# A nanobody against an actinomycete superoxide dismutase

The target, a superoxide dismutase from Actinomycetes: MKGANEAAEQLAQAREKGDNAAIVLLEKNLAFNLGGHANHSIWWKNLSPDGGDKPQGELASALDQQFGGFDKFRDQFSAAASAVQGSGWAWLGYDTLGKRLLTFQMYDQQSNVPFGTVPLLGLDVFEHAYYLQYKNVKADYIKAFWNVVNWPDVQARFAAAVSKTPGLIFP

The starting nanobody: QVQLVESGGGLVQAGGSLRLSCAASGFDEIRFMKAWYRQAPGKEREWVAAILIPDGSTKYADSVKGRFTISRDNAKNTVYLQMNSLKPEDTAVYYCYVVTTPKYWGQGTQVTVSA

Co-folded model of the target and the binder:
Amino acid sequence: MKGANEAAEQLAQAREKGDNAAIVLLEKNLAFNLGGHANHSIWWKNLSPDGGDKPQGELASALDQQFGGFDKFRDQFSAAASAVQGSGWAWLGYDTLGKRLLTFQMYDQQSNVPFGTVPLLGLDVFEHAYYLQYKNVKADYIKAFWNVVNWPDVQARFAAAVSKTPGLIFP
Amino acid sequence: QVQLVESGGGLVQAGGSLRLSCAASGFDEIRFMKAWYRQAPGKEREWVAAILIPDGSTKYADSVKGRFTISRDNAKNTVYLQMNSLKPEDTAVYYCYVVTTPKYWGQGTQVTVSA
């Protein structure tokens, strides 16, 4: 939140000066910082050293119905993560408008997000120097991710998303 | 061959400090998560601390927050657990854990904290 609060202050100052050219860049910076905070807050909860296995309950049923099974969902999610160019994320989300699960790529912390989608399970694939030194590092990273997924957390997020669909933006 | 070697355990008085190390060898150090667990006599193995490889973020069990610090030295393929303000209830075998395919556990290192 610190980066987002700082961006909001800079926006207020640019507004006071009437510097409309600067406002567009500050709004992008605000979106990046707010997105980064939200994404990493969710992702940290999405992970557990005791994680792995597969989902149960309503989430498992929805994955079966929407993707044809967990393995097909996993393959689709993994392909999305692998295909992110540069810095970004792969997400499983709940589309509150269409009332369905979907996967999507997010670029940076805020771009290419389907409107009205609640994030459920994310995988951070931001590029950093660590990736540049190791061929096939991304593939091994994605494979290992499935051993640390905290499915109880993802299941709770799915239940919350379904139950709050008609409300304010995810109150 | 993948090897996880813990070191740094021992006997220490309450209030003291120890630093555990877990050196990994035998594979590229592209790990999603590294963690420390501990098992006290007669109890289930419990999670203590974890570090995410991509961004270095750390997480701690409530019982050790503010006292223990997990860190990583990428050049040495090593993860550390700095344990400060040790209490008798911290007495346990401490295990290094690395998530790969398959998942790997170290052999463990004994930490004993005397009153």

The site on the target includes a helix bearing Trp43 and Trp44, the loop from Leu47 to Gly51, a patch around Leu123, and the helical stretch from Val137 to Val148. Numbering runs sequentially along each chain, without an antibody scheme. Every structure and outcome here is a computed prediction, never a laboratory measurement.

## CDR1 and its neighbours

Q: Is binding enhanced by leucine in place of Met33, serine in place of Ala35 and isoleucine in place of Ser57?

A: No, predicted binding is diminished. Met33 and Ala35 both rest against target Pro49, while Ser57 grazes target Trp44. The candidate has no reliable pose, and the three mutations cannot be judged separately.

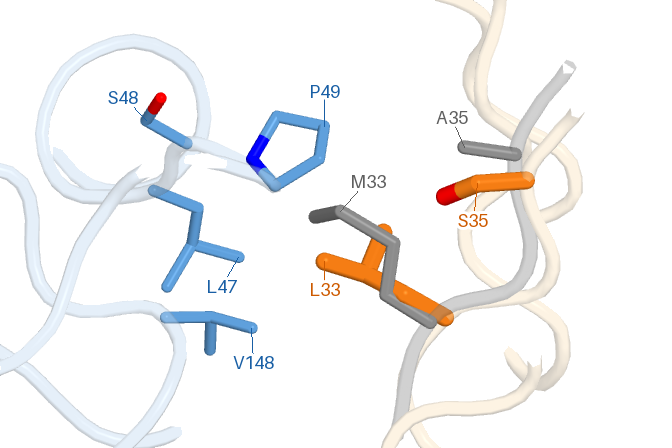
Leucine for Met33 and serine for Ala35 near target Leu47, Ser48 and Pro49, with old side chains gray, new ones orange and target residues blue. Each close-up shows one of several predicted models, with close polar atoms joined by dashes; a bond that most other predictions lack is treated as absent in the text.

Q: Would valine in place of Ile30 be worth keeping?

A: Not especially; predicted binding barely changes. The shorter side chain holds on to target Val137 but loses Tyr134, a contact that seems dispensable.

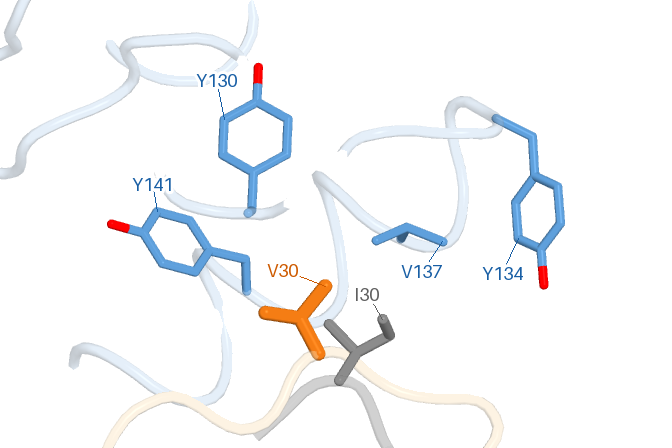
Valine for Ile30, with target Tyr134 and Val137.

Q: Would a candidate with arginine in place of Pro54 beat the running best?

A: Probably not; they are predicted to be even. Proline lies against target Tyr141. Arginine instead reaches the target's Trp43, forms a salt bridge with Asp124 and hydrogen-bonds to His128. The cost of stripping water from charged groups may cancel those gains.

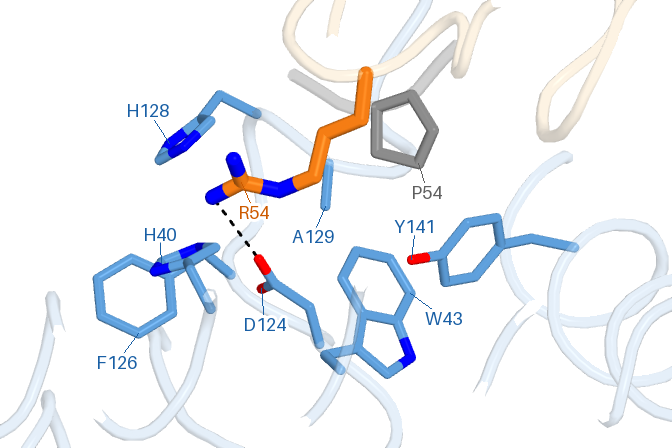
Arginine for Pro54, with target Trp43, Asp124, His128 and Tyr141.

Q: Does tyrosine in place of Phe32 enhance binding?

A: No, the prediction is for weaker binding. Phe32 fills a hydrophobic pocket lined by target Trp43, Leu47, Leu123, Tyr141, Ala144, Phe145 and Val148. Tyrosine yields no dependable pose, plausibly because its hydroxyl finds neither room nor a partner there.

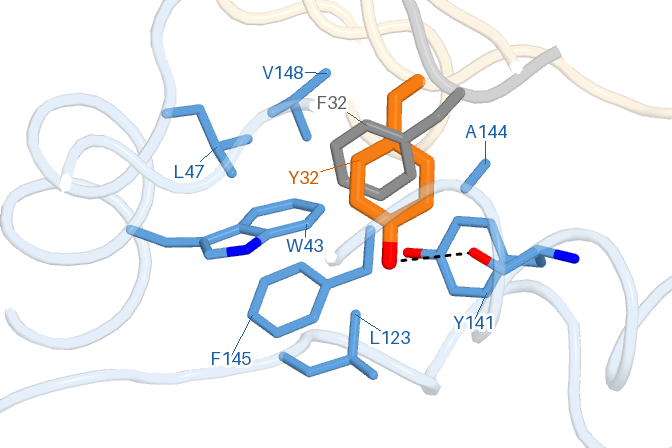
Tyrosine for Phe32, with target Leu123, Tyr141 and Phe145.

## CDR2 and the surrounding loops

Q: If valine in place of Ile53 were adopted, would it help?

A: Not especially; computed binding stays about level. Neither side chain makes lasting contact with the target, so trimming a carbon probably matters little.

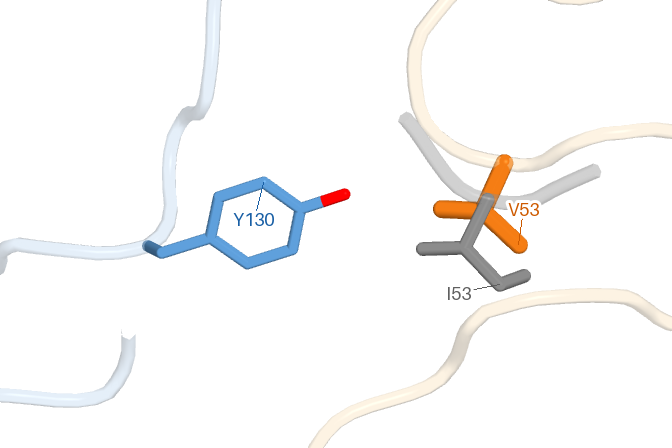
Valine for Ile53, with target Tyr130.

Q: Would leucine in place of Thr58 outdo the running best?

A: Most likely, yes; predicted binding improves, and this becomes the running best. Both residues only brush target Trp44, so their own contacts do not explain it. The binder's Lys59 and Tyr37 gain hydrogen bonds to the backbone of target Trp44 and Pro49, respectively, while other contacts lapse. The effect may be indirect.

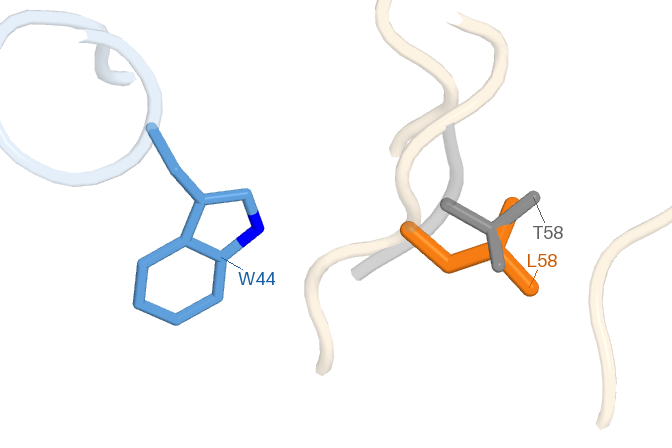
Leucine for Thr58, with target Trp44.

Q: Is binding enhanced by histidine in place of Lys103?

A: No, it is predicted to fall sharply. Lysine lies along target Asn147, and with histidine no trustworthy pose emerges. A short, rigid, mostly neutral ring may be a poor substitute for a long, flexible, positive chain.

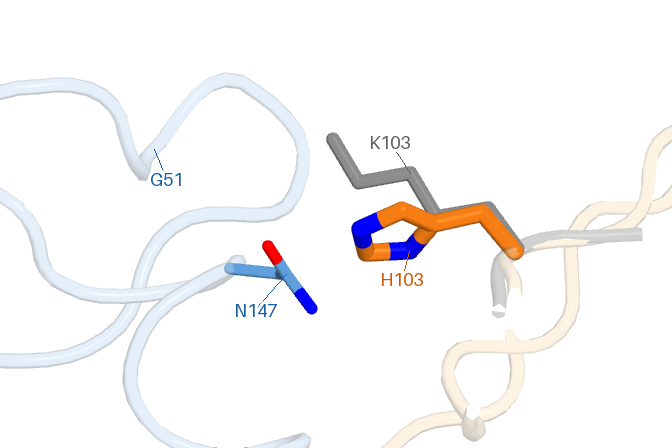
Histidine for Lys103, with target Gly51 and Asn147.

Q: Would histidine in place of Phe32 be worth adopting?

A: No, modelled binding declines steeply. The complex becomes too uncertain to read contacts from. Histidine is aromatic but smaller and polar, and burying its nitrogens among target Leu47, Leu123 and Phe145 is probably costly.

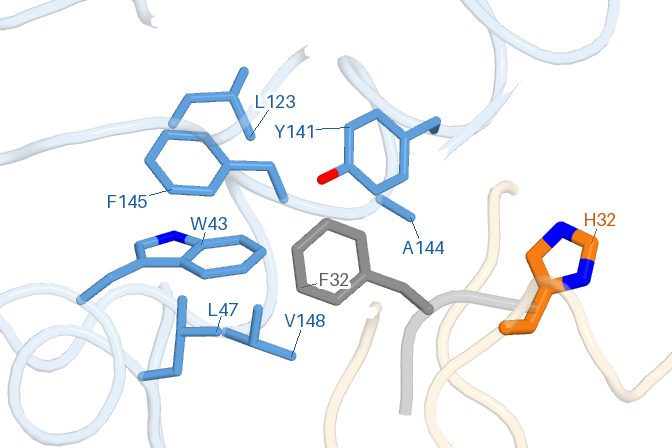
Histidine for Phe32, with target Leu47, Leu123 and Phe145.

Q: Would valine in place of Ile30, with isoleucine in place of Pro54, beat the running best?

A: Most likely, yes; the pair is predicted to bind better and is carried forward. Position 30 trades target Tyr130 for Tyr131, Val137 and Asp140, while position 54 trades target Trp43 and Ala129 for Leu132. Both keep target Tyr141, and branched hydrocarbons may fit well around its ring. Valine alone was neutral earlier, but isoleucine is never tested alone, so the credit stays with the pair.

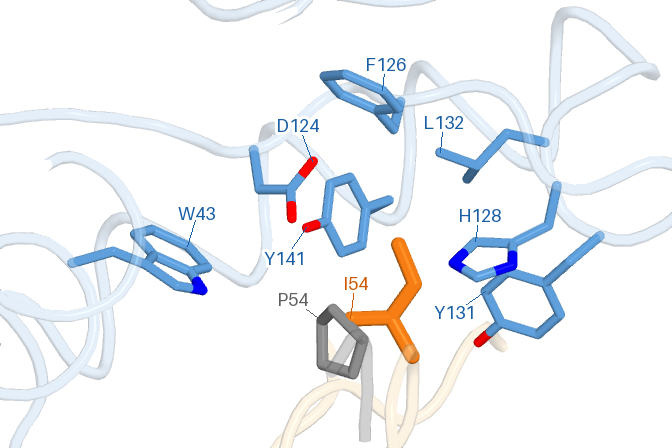
Isoleucine for Pro54, with target Trp43, Leu132 and Tyr141.

## The hydrophobic pocket and its rim

Q: Is binding enhanced by leucine in place of Phe32, alanine in place of Ser57 and tyrosine in place of Lys103?

A: No, it is greatly diminished in the prediction. The original residues meet the target's pocket, Trp44 and Asn147, respectively, and the candidate cannot be placed with confidence. Earlier results make positions 32 and 103 both suspects.

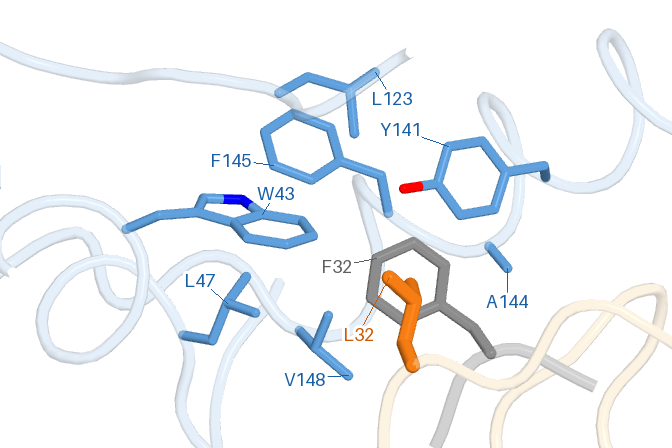
Leucine for Phe32, with target Trp43, Leu47 and Phe145.

Q: On the present running best, would tyrosine in place of Phe32 be worth keeping?

A: No, predicted binding drops heavily, again without a credible pose. The mutations adopted nearby do not appear to make the pocket any more tolerant of a hydroxyl.

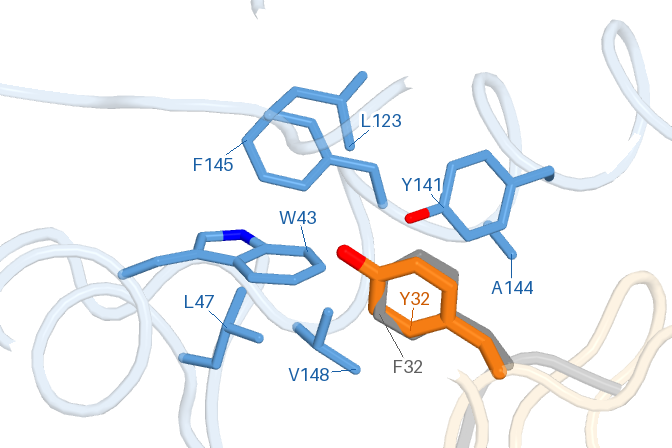
Tyrosine for Phe32, with target Leu123, Ala144 and Val148.

Q: Would leucine in place of Phe32, phenylalanine in place of Asp55 and valine in place of Thr101 overtake the running best?

A: Probably not; the candidate is expected to fall far short. Leucine keeps part of the pocket but loses target Trp43, Leu47 and Leu123. Position 55, formerly close to target Asp124, now meets target His40, Trp43 and Trp44. Position 101 touches target Lys143 but loses its backbone hydrogen bond to Asn147. An underfilled pocket is plausible, though no mutation is isolated.

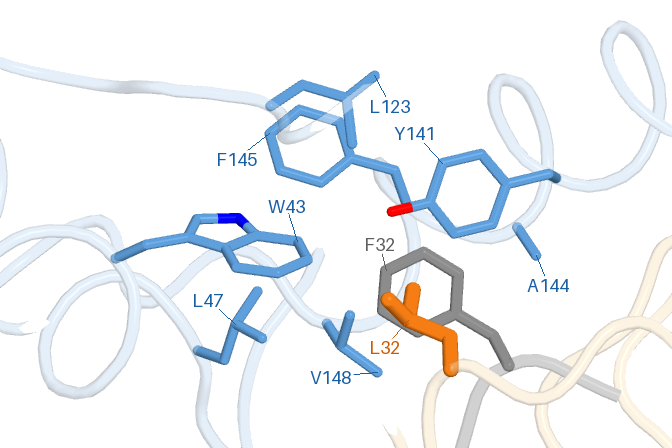
Leucine for Phe32, with target Tyr141, Ala144, Phe145 and Val148.

Q: Do tyrosine in place of Phe32, phenylalanine in place of Leu52 and threonine in place of Val99 enhance binding?

A: No, computed binding is much weaker, with no settled pose. Leu52 normally covers target Trp43 and Leu47, and Val99 meets target Val148. Tyrosine alone could account for the loss, so we learn little about the other two.

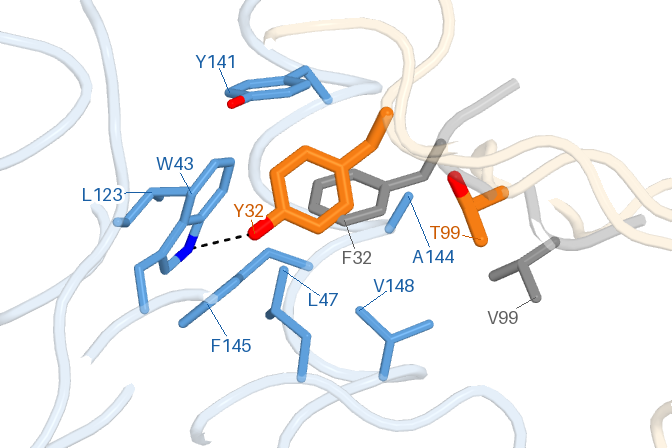
Tyrosine for Phe32 and threonine for Val99, with target Trp43, Leu47 and Val148.

## The edges of the interface

Q: Would asparagine in place of Asp55, threonine in place of Leu58 and valine in place of Thr101 be worth adopting?

A: No, predicted binding declines severely. Asparagine skims target His40, and position 58 still only grazes target Trp44. Valine contacts target Lys143 and Ala144, but the backbone hydrogen bond to Asn147 disappears again. Valine has the same backbone atoms as threonine, so the loop has presumably shifted.

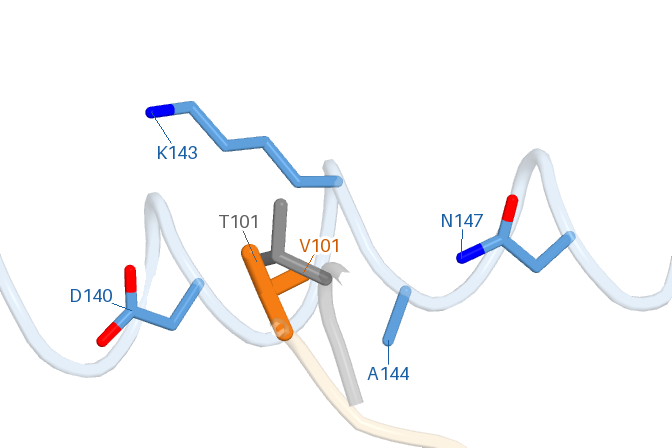
Valine for Thr101, with target Lys143, Ala144 and Asn147.

Q: Would asparagine in place of Asp55, on its own, beat the running best?

A: Most likely, yes; modelled binding improves, and the mutation is kept. Aspartate sits near the like charge of target Asp124. Neutral asparagine only lightly touches target His40 and Trp43, so relief of repulsion is the likely gain. The previous candidate's loss therefore points to position 58, position 101 or both.

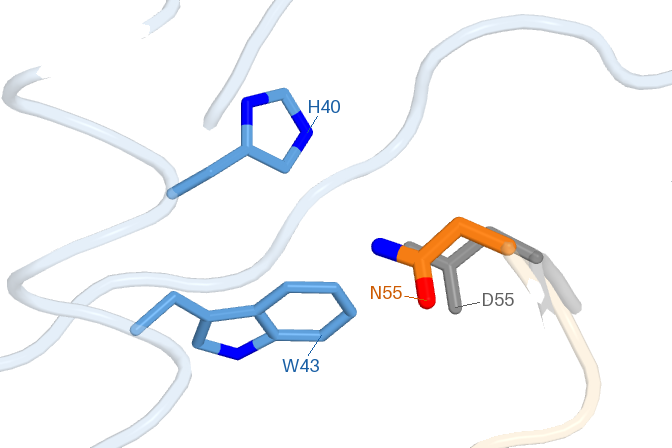
Asparagine for Asp55, with target His40 and Trp43.

Q: Is binding enhanced by tryptophan in place of Val30, methionine in place of Phe32 and isoleucine in place of Ala50?

A: No, it is predicted to be diminished. Isoleucine makes fuller contact with target Pro49, but tryptophan loses target Val137, and methionine gives up target Trp43, Leu47, Leu123 and Ala144. A flexible chain may fill the pocket less well than a flat ring, though the three effects are entangled.

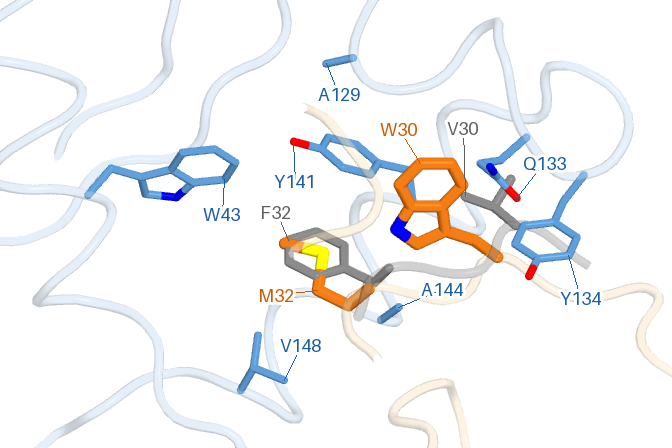
Methionine for Phe32 and tryptophan for Val30, with target Trp43, Tyr141 and Val148.

Q: Would threonine in place of Asp28, serine in place of Glu29 and arginine in place of Pro102 be worth keeping?

A: Yes, predicted binding improves, and all three join the running best. None of the old residues contacts the target steadily. Thr28 still does not, while Ser29 brushes target Asp140 and Arg102 brushes target Asn147. The binder's Lys103 also regains a hydrogen bond to the backbone of target Gly51. Less negative charge near target Asp140 may help, but no single mutation can claim the gain.

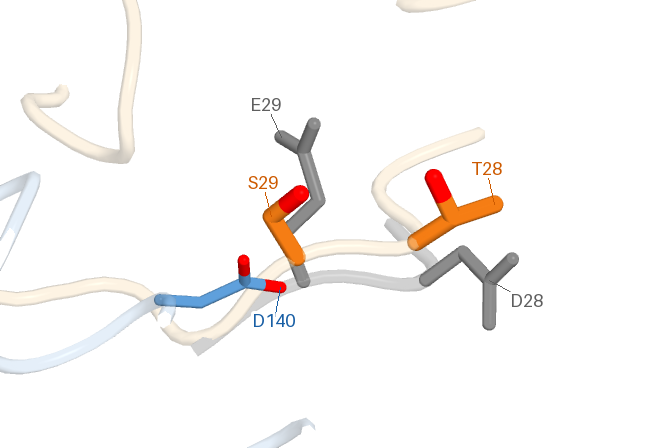
Serine for Glu29 and threonine for Asp28, with target Asp140.

Q: Would aspartate in place of Ser57, with tryptophan in place of Leu58, surpass the running best?

A: Probably not; they come out even in the prediction. Position 57 still rests on target Trp44, and position 58 barely reaches it despite the larger ring. This edge seems tolerant, and the running best stands.

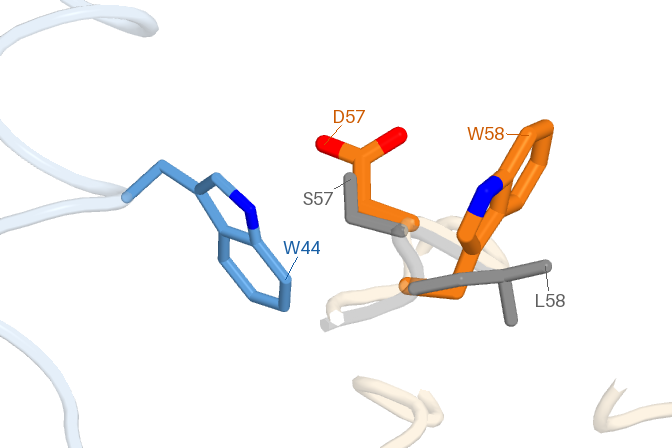
Aspartate for Ser57 and tryptophan for Leu58, with target Trp44.

## What the target asks of a binder

The best design overall carries Thr28, Ser29, Val30, Ile54, Asn55, Leu58 and Arg102, and is predicted with a confident interface to bind far better than the start.

Its sequence: QVQLVESGGGLVQAGGSLRLSCAASGFTSVRFMKAWYRQAPGKEREWVAAILIINGSLKYADSVKGRFTISRDNAKNTVYLQMNSLKPEDTAVYYCYVVTTRKYWGQGTQVTVSA

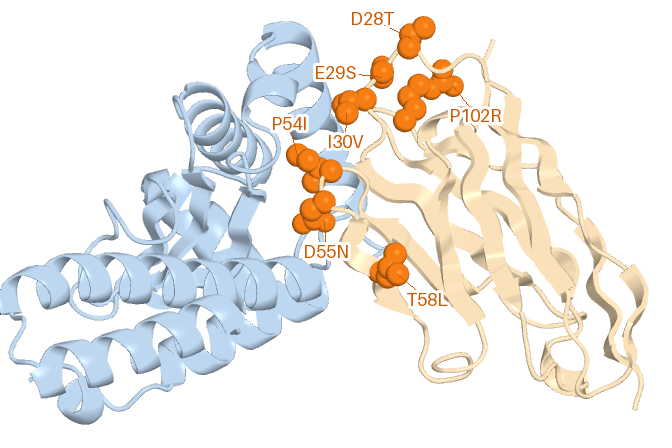
The final complex, with the target pale blue, the binder pale orange and side chains that differ from the start as orange spheres.

The predictions favor phenylalanine at binder position 32, filling the hydrophobic pocket around target Leu123 and Phe145. Every candidate with a more polar or nonaromatic residue there fares worse. Beside it, they favor branched hydrocarbons at 30 and 54 against target Tyr141. The binder's Leu52 covers target Trp43 and Leu47, while its Met33, Ala35 and Tyr37 cradle target Pro49, with Tyr37 hydrogen-bonding to target Asp50.

In CDR3, the models favor keeping Thr101 and Lys103, with the backbone of binder residues 100 and 101 hydrogen-bonded to target Asn147. Leucine is preferred to threonine at 58, for reasons that remain unclear.

At the rim, the predictions favor neutral asparagine at 55 and, as a group, uncharged residues at 28 and 29 with arginine at 102. They argue against an acid facing target Asp124, a ring at binder position 103, and any disturbance of the phenylalanine in the pocket.